Student: One phenylalanine stands out on this target. It sits in a loop beside a helix end, a greasy ring among polar neighbors. The target is methylated-DNA--[protein]-cysteine S-methyltransferase from Pseudomonadota, a DNA repair protein, and the binder is a small helical protein of 81 residues.
Target sequence: MFDAIIETPIGDLGLQFHQAKLIAVQFLEQQVIPIPFARQPLEVRKITNKIEAFFSFPEDLTHLPYKFFRGTAFQKKVWQALRKIPLGETLTYGQLAEKLNTSARAIGMACRTNPLPVVIPCHRIVAATHLGGYCGHIEGEKLSIKEWLLAHERSSC
Starting binder: MEEEIKELVIEILRIFTRFDIRLKKKGELSPEEFEEFYKEVLKALEKVLENSSDEKFKKRVRKNLRNQYERRYKELKRLRR

Predicted structure:
């Protein structure tokens, strides 16, 4: 199912590619045997290595070759806008909603369907007074991932 | 060269991260042993960093390593209970 799997401090990530473009990133709930690095196509290995390296020393990943294989026009508009939030910075749901002339609830809904978490930085959208949800969760292990990502990125500023 | 120095620094950070991942999966080290490992990595990292003139990069690296260490250290202390 996944073309590459990488181990990270916040859990394993599964990656899917189509024609050497990243089309899905997924946090895995249980161990999956990684595909050996040497067996991946060169382009897949380059993208996979860049994503893995992020977890050691963060750099912006939004320049990696990707494609939104699914999603409504509105969802894609939101996901594209997320790319503009710089490493180590955040916007509130309301701030992005204002920029896109929509509601904070609509921003949140679109963020929950982000096919490329980490790479398309929905973790950089927060509520005005608290962290907010992540990947459709408002607490638990997924929220810990959001906290980790934000702290990791800010430690490089 | 400055780029080669940065590449070496990032490789050292990757070693720390891979150990951190193994620690999460196995849980075999005490918080004290993890602190010793952190200090050894920091010592090696500082020797490499002294060759860099990019003060902003050096500050980012130190902060990044400390953040990774502190987050895992708190987790290890919690699991000891």
């Amino acid at each position: 199912m996944f073309d590459a799997i990488i181990e990270t401090p916040i859990g394993d990530l599964g990656l899917q590619f189509h024609q050497a473009k990243l089309i899905a990133v997924q946090f895995l709930e249980q161990q999956v045997i990684p595909i050996p690095f040497a067996r991946q196509p060169l382009e897949v290995r380059k993208i996979t290595n860049k994503i893995e390296a992020f977890f050691s020393f963060p750099e912006d990943l939004t320049h990696l070759p990707y494609k939104f294989f699914r999603g409504t026009a509105f969802q894609k508009k939101v996901w594209q806008a997320l790319r503009k939030i710089p490493l180590g910075e955040t916007l509130t749901y309301g701030q992005l909603a204002e920029k896109l002339n929509t509601s904070a609830r609509a921003i949140g809904m679109a963020c929950r369907t982000n096919p490329l978490p980490v790479v398309i930085p929905c973790h950089r959208i927060v509520a005005a007074t608290h962290l907010g949800g992540y990947c459709g969760h408002i607490e638990g292990e997924k929220l810990s991932i959001k906290e980790w990502l934000l702290a990791h990125e800010r430690s490089s500023c | 060269m400055e780029e080669e120095i940065k590449e070496l620094v990032i490789e050292i950070l990757r070693i720390f991260t891979r150990f951190d991942i193994r620690l999460k999966k196995k849980g075999e080290l005490s918080p004290e042993e993890f602190e010793e490992f952190y200090k050894e990595v920091l010592k090696a990292l500082e020797k490499v960093l002294e060759n860099s003139s990019d003060e902003k990069f050096k500050k980012r690296v130190r902060k990044n390593l400390r953040n990774q260490y502190e987050r895992r250290y708190k987790e290890l202390k919690r699991l000891r209970r």
Which residue is that, and what meets it?

Tutor: It's the target's F57. In the starting model, I10 and L13 on the binder's helix 1 pack against it, as do F57, R60, V61 and N64 on helix 3. Both chains have an F57, so I'll always say whose I mean. Around that ring, the binder's K25 forms salt bridges with target E7 and D12, and its R14 hydrogen-bonds to target N49. Keep in mind that structures and binding effects here are all computed; they are plausible, but nobody has measured them.

Student: Start with R14N on helix 1. Does it damage binding to the target?

Tutor: It doesn't; predicted binding is stable, and the template stays as it was. R14 hydrogen-bonds to N49's side chain and backbone and packs on target A53. N14 is shorter and uncharged. It keeps A53 and hydrogen-bonds to target S56 instead. Probably one polar contact makes up for the other.

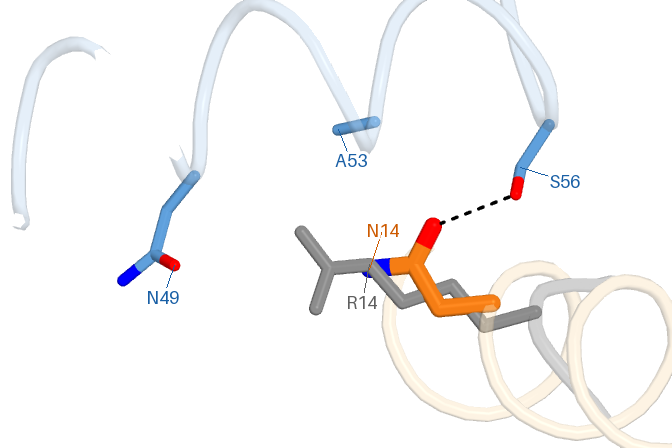
Close-up of R14N, with the old side chain in gray, the new one in orange and target residues N49, A53 and S56 in blue. These views use one predicted model apiece and draw its polar contacts as dashes; the text goes by what most predictions agree on, which may be fewer bonds.

Student: Next, L13F with R72L. Is that variant an upgrade or a downgrade?

Tutor: A downgrade, by prediction, so the template is unchanged. L13 packs on the target's F57; F13 still does, and touches S56 too. R72, on helix 3, is only marginally near target P9, and L72 has no steady contact. Elsewhere, I10 comes off the target's F57 and K25 loses its salt bridge with D12, while K6 gains one with E59. The bulkier ring at 13 may disturb its neighbors, but with two mutations together the blame can't be assigned.

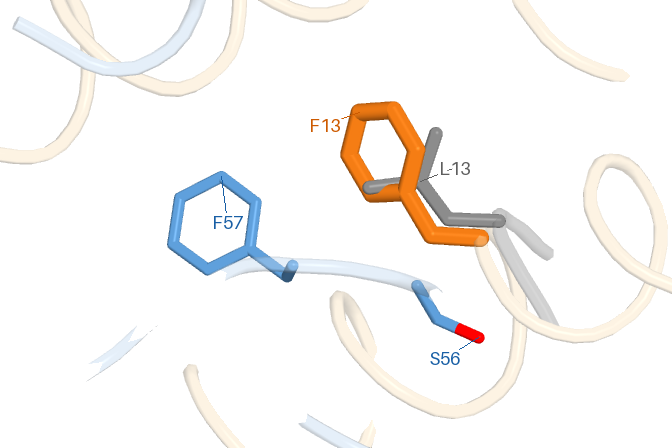
Close-up of L13F, with target residues S56 and F57.

Student: Claim: with Q68Y on helix 3, the design binds better than the template. Agree?

Tutor: Agree, it is predicted to bind better, and Y68 joins the template. Q68 hydrogen-bonds to the backbone of target S56. Y68 gives that up and packs on P9 and W148. The likely gain is an aromatic ring set against a proline and a tryptophan, a greasy pairing that glutamine can't match. The surroundings shift as well: K63 now hydrogen-bonds to the backbone of target C157, R22 forms a salt bridge with E7, and R71 leaves W148.

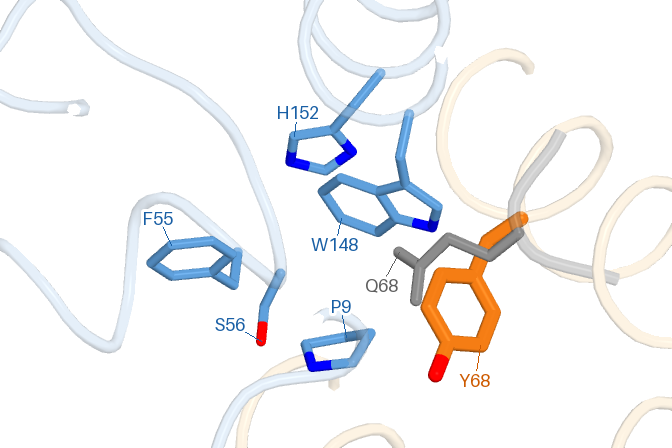
Close-up of Q68Y, with target residues P9, F55, S56, W148 and H152.

Student: Would L13F plus R14Q strengthen the binder's grip?

Tutor: No, the grip is predicted to weaken, and the template stays. In the current template, R14 hydrogen-bonds to N49, forms a salt bridge with target E52 and packs on A53. Q14 has no charge to offer E52 and keeps only A53. F13 now packs on S56 and no longer on the target's F57. Either loss could matter, and the pair doesn't separate them.

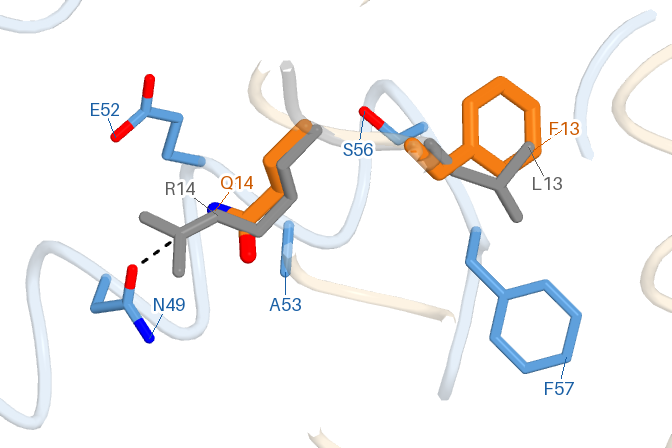
Close-up of L13F and R14Q, with target residues N49, E52, A53, S56 and F57.

Student: Suppose R14M and E55P were both present. Would the binder become a poorer one?

Tutor: No, a better one by prediction, and both mutations are carried forward. M14 drops the hydrogen bond to N49 and the salt bridge with E52, yet packs on E52 and A53. A flexible, greasy side chain plausibly suits A53. Position 55, on helix 3, has no steady target contact before or after, so any effect of the proline would have to be indirect. How the gain divides between the two is unknown.

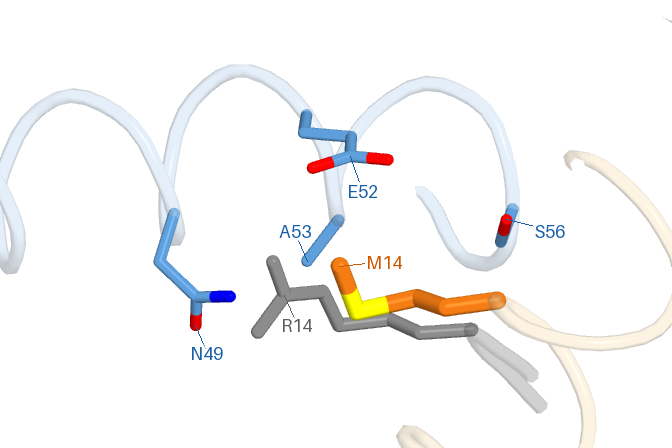
Close-up of R14M, with target residues N49, E52, A53 and S56.

Student: Now M1S with K6R, near the start of the chain. Do they damage binding?

Tutor: They don't; predicted binding improves, and both enter the template. K6 has no steady contact in the template, whereas R6 forms a salt bridge with target E59. Opposite charges meeting there is the likeliest reason, though S1 touches nothing and its share is untested. There is a cost: R22 loses its salt bridge with E7, and L13's backbone lets go of S56. R71 picks up packing on A151.

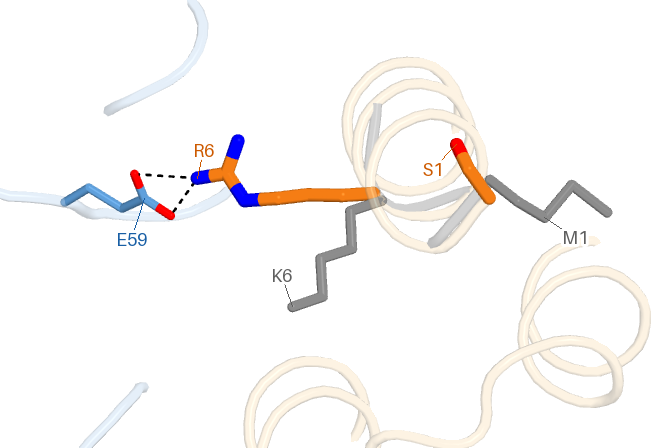
Close-up of K6R, with target residue E59.

Student: N67F and R80N, both on helix 3: upgrade or downgrade?

Tutor: Neither; the model calls it a sideways move, and the template stays. N67 packs on target S155, and F67 covers A151 as well. N64 gains a hydrogen bond to S155, but R60 loses its bond to the backbone of P58 and R71 comes off A151. Gains and losses may simply cancel. Position 80 has no steady contact either way.

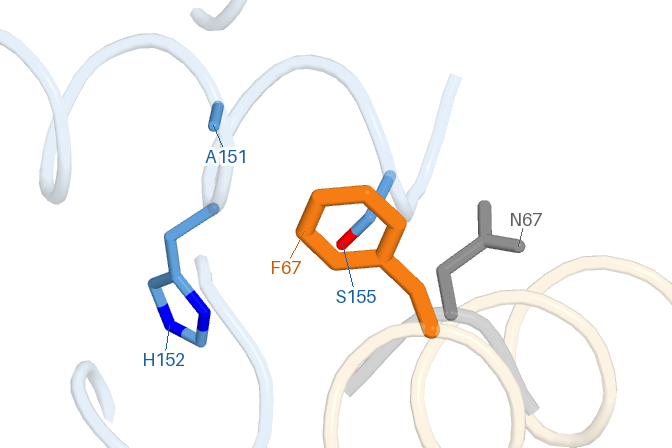
Close-up of N67F, with target residues A151, H152 and S155.

Student: Claim: L13E makes a better binder than the template. Agree or disagree?

Tutor: Disagree; it is predicted to bind far worse, and the template stays. L13 packs on the target's F57. For E13 the model offers no pose worth trusting, so there are no new contacts to read. The probable trouble is a negative charge placed where a greasy side chain met an aromatic ring. This mutation was made alone, so the drop belongs to it.

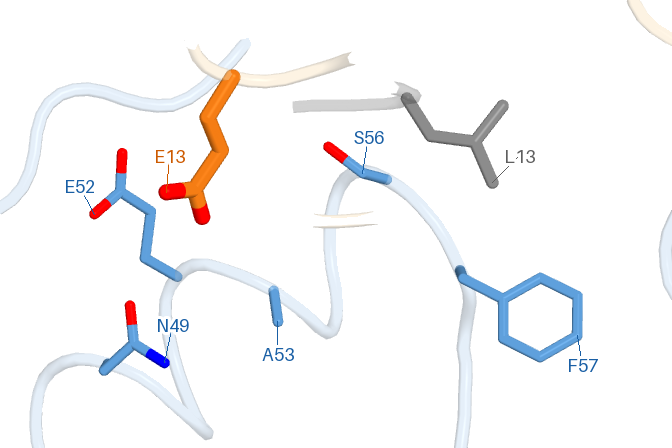
Close-up of L13E, the variant laid onto the earlier design's pose, with target residues N49, E52, A53, S56 and F57.

Student: Would N67F together with R71F strengthen how the binder holds on?

Tutor: No, predicted binding stays roughly where it was, and so does the template. On paper the contacts look richer: F67 packs on W148, A151, H152 and S155, and F71 trades A151 for P9 and W148. N64 adds hydrogen bonds to H152 and S155, while R60 loses the one to P58's backbone. The contacts don't show why so much new packing earns nothing.

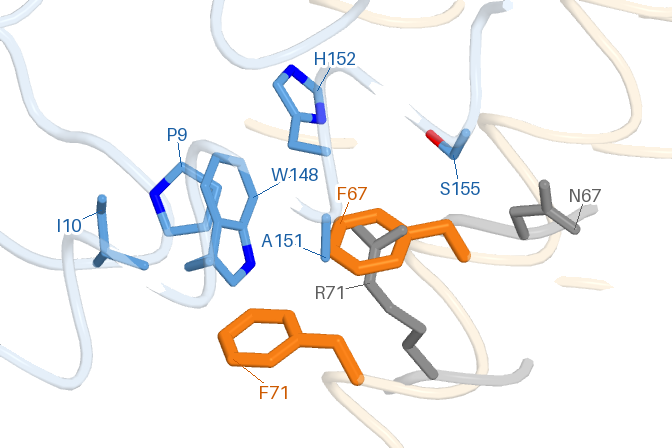
Close-up of N67F and R71F, with target residues P9, I10, W148, A151, H152 and S155.

Student: Suppose K63G were present. A poorer binder?

Tutor: No, about as good as before, by prediction; the template is kept. K63 packs on S155 and hydrogen-bonds to the backbone of C157. Glycine has no side chain to do either, and only grazes S155. N64 gains a hydrogen bond to S155, which may compensate. The lysine's contacts seem to be worth little.

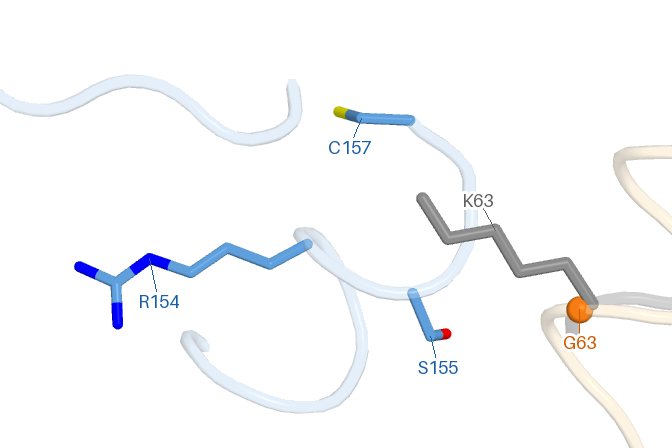
Close-up of K63G, with target residues R154, S155 and C157.

Student: E75Q, further along helix 3: does it damage binding?

Tutor: It does; predicted binding suffers, and the template stays. Yet neither E75 nor Q75 has a steady target contact, and no other contact changes. The mutation removes a negative charge, but the interface doesn't explain why that should matter.

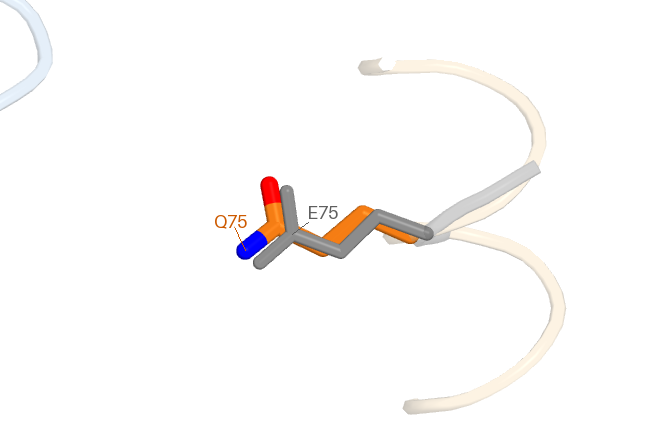
Close-up of E75Q, where no target residue is close enough to be drawn.

Student: And E28I in a loop with F37V on helix 2? Upgrade or downgrade?

Tutor: Neither, by prediction; it's a sideways move and the template stands. Both positions lie away from the target before and after, which fits the flat result.

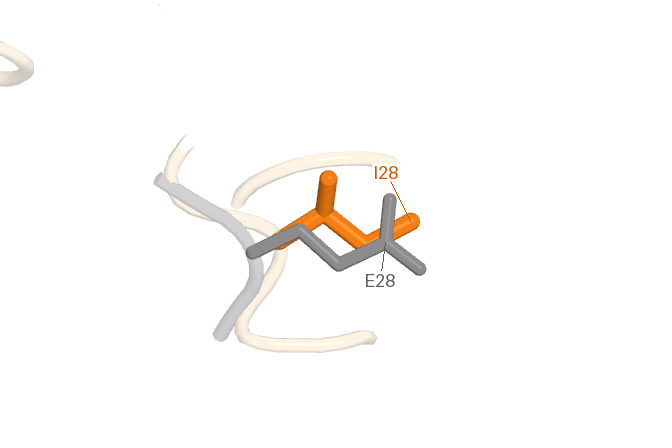
Close-up of E28I, where no target residue is close enough to be drawn.

Student: Claim: K25R plus R60A beats the template.

Tutor: Disagree; the prediction is far worse, and the template stays. K25 packs on E7 and forms salt bridges with E7 and D12. R60 packs on the target's F57 and hydrogen-bonds to the backbone of P58 and S156. Arginine at 25 keeps the positive charge, while alanine at 60 can't make those hydrogen bonds, so R60A is the easier suspect. Still, the pose is unreliable and the two came together.

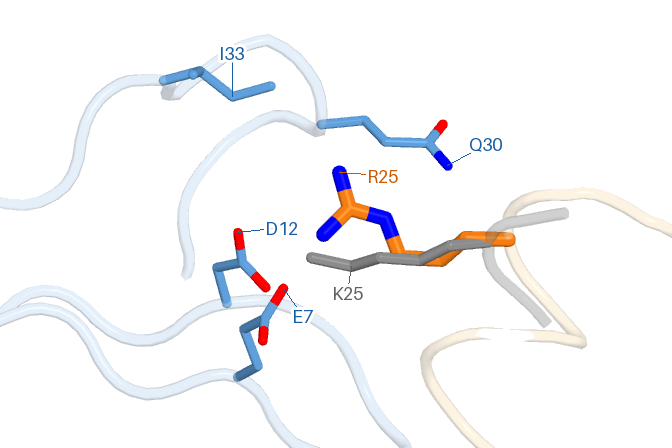
Close-up of K25R, the variant laid onto the earlier design's pose, with target residues E7, D12, Q30 and I33.

Student: Would D20N with R71F tighten the grip?

Tutor: No, it is predicted to weaken it greatly, so the template stays. F71 moves from A151 to W148, and K24 loses its hydrogen bond to the backbone of P9. Position 20, on helix 1, has no steady contact either way. R71F was tolerated alongside N67F, so it isn't ruinous in every setting. That casts suspicion on D20N or on the combination, but the contacts don't settle it.

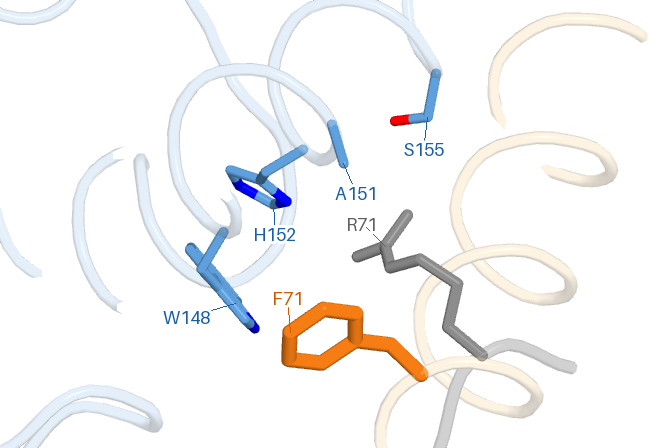
Close-up of R71F, with target residues W148, A151, H152 and S155.

Student: Suppose A44K, on helix 2, joined K63G. Poorer?

Tutor: Yes, a far poorer one by prediction; the template is kept. K63G alone left binding about level, so A44K, or its pairing with K63G, is the likely culprit. A44 doesn't touch the target. A long charged side chain in place of a tiny one might upset the binder itself, but without a dependable pose that stays a guess.

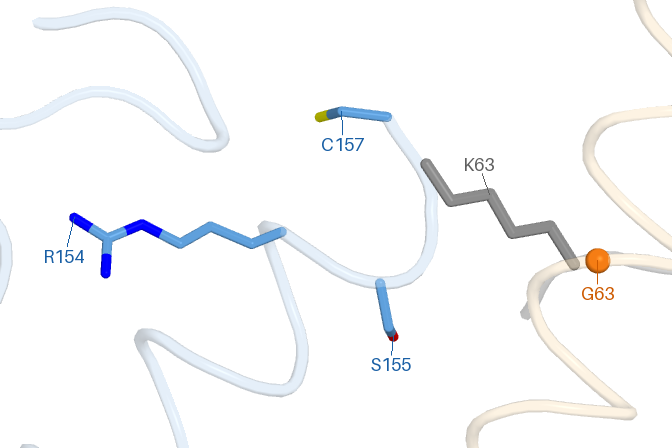
Close-up of K63G, the variant laid onto the earlier design's pose, with target residues R154, S155 and C157.

Student: R60L, on its own this time. Does it damage binding?

Tutor: It does, and severely, according to the prediction; the template stays. L60 still packs on the target's F57 and also on S156. What disappears are R60's hydrogen bonds to the backbone of P58 and S156. Leucine's side chain can't form hydrogen bonds, so those polar contacts probably matter more than the greasy ones here.

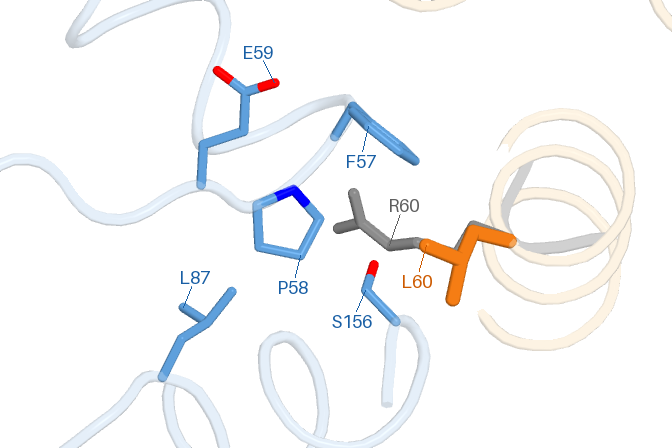
Close-up of R60L, with target residues F57, P58, E59, L87 and S156.

Student: R6L with the binder's own F57T: upgrade or downgrade?

Tutor: A steep downgrade, by prediction, and the template stays. R6 forms the salt bridge with E59, which leucine can't, and the binder's F57 packs on the target's F57, where threonine offers a much smaller, non-aromatic side chain. Either loss could hurt. No trustworthy pose exists to divide the blame.

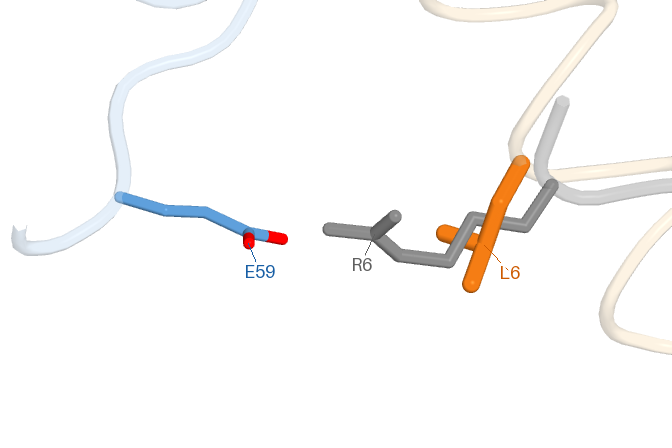
Close-up of R6L, the variant laid onto the earlier design's pose, with target residue E59.

Student: Last claim: M14K is a better binder than the template.

Tutor: Disagree; it's predicted to be about equal, so the template stays. K14 packs on E52 and A53 just as M14 does, though I10 loses its packing on the target's F57. The long carbon chain common to both side chains may be what counts.

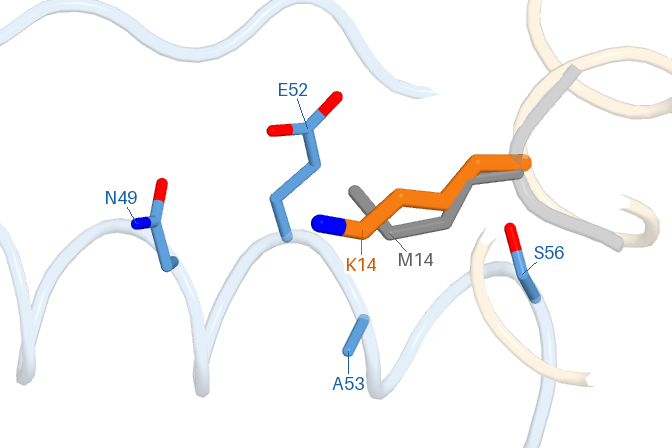
Close-up of M14K, with target residues N49, E52, A53 and S56.

Student: So where does the template end up?

Tutor: With M1S, K6R, R14M, E55P and Q68Y, and a predicted binding far better than the start's.
Final binder: SEEEIRELVIEILMIFTRFDIRLKKKGELSPEEFEEFYKEVLKALEKVLENSSDPKFKKRVRKNLRNYYERRYKELKRLRR

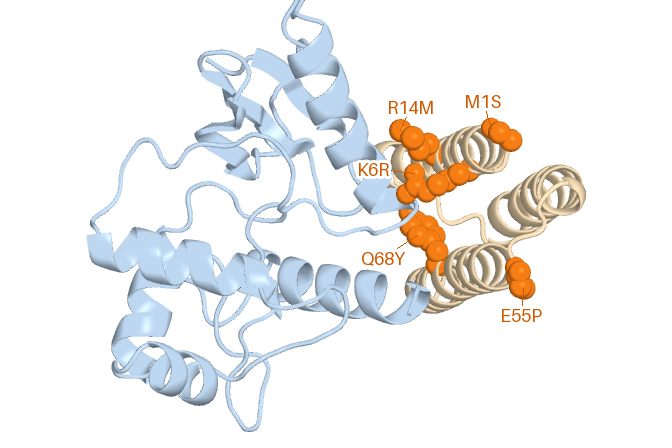
The whole final complex, with the target in pale blue, the binder in pale orange and the side chains that differ from the start as orange spheres.

Student: What does this target want from a binder, then?

Tutor: The predictions favor a greasy cluster around the target's F57, framed by well-placed charges. At 13, keep leucine: glutamate is disastrous, and phenylalanine appears only in pairs that do worse. At 60, keep arginine, because leucine packs there and still fails badly. At 68, an aromatic ring against P9 and W148 is the clearest single gain.

Other lessons carry more doubt. Arginine at 6 suits the acidic E59, but it came with M1S. The binder's F57 looks worth keeping, though its only replacement was paired with R6L. K25 faces E7 and D12, so a positive charge makes sense there, but its one swap was tied up with R60A.

Some positions are forgiving. Position 14 accepts arginine, asparagine, methionine or lysine, with methionine in the best design, and 63 tolerates even glycine. Extra aromatic rings at 67 and 71 add contacts without any predicted benefit.

Avoid, then, a negative charge against the target's F57, and avoid trading R60's hydrogen bonds for grease. Don't assume that residues away from the target are free to change, either: E75Q costs binding without touching it.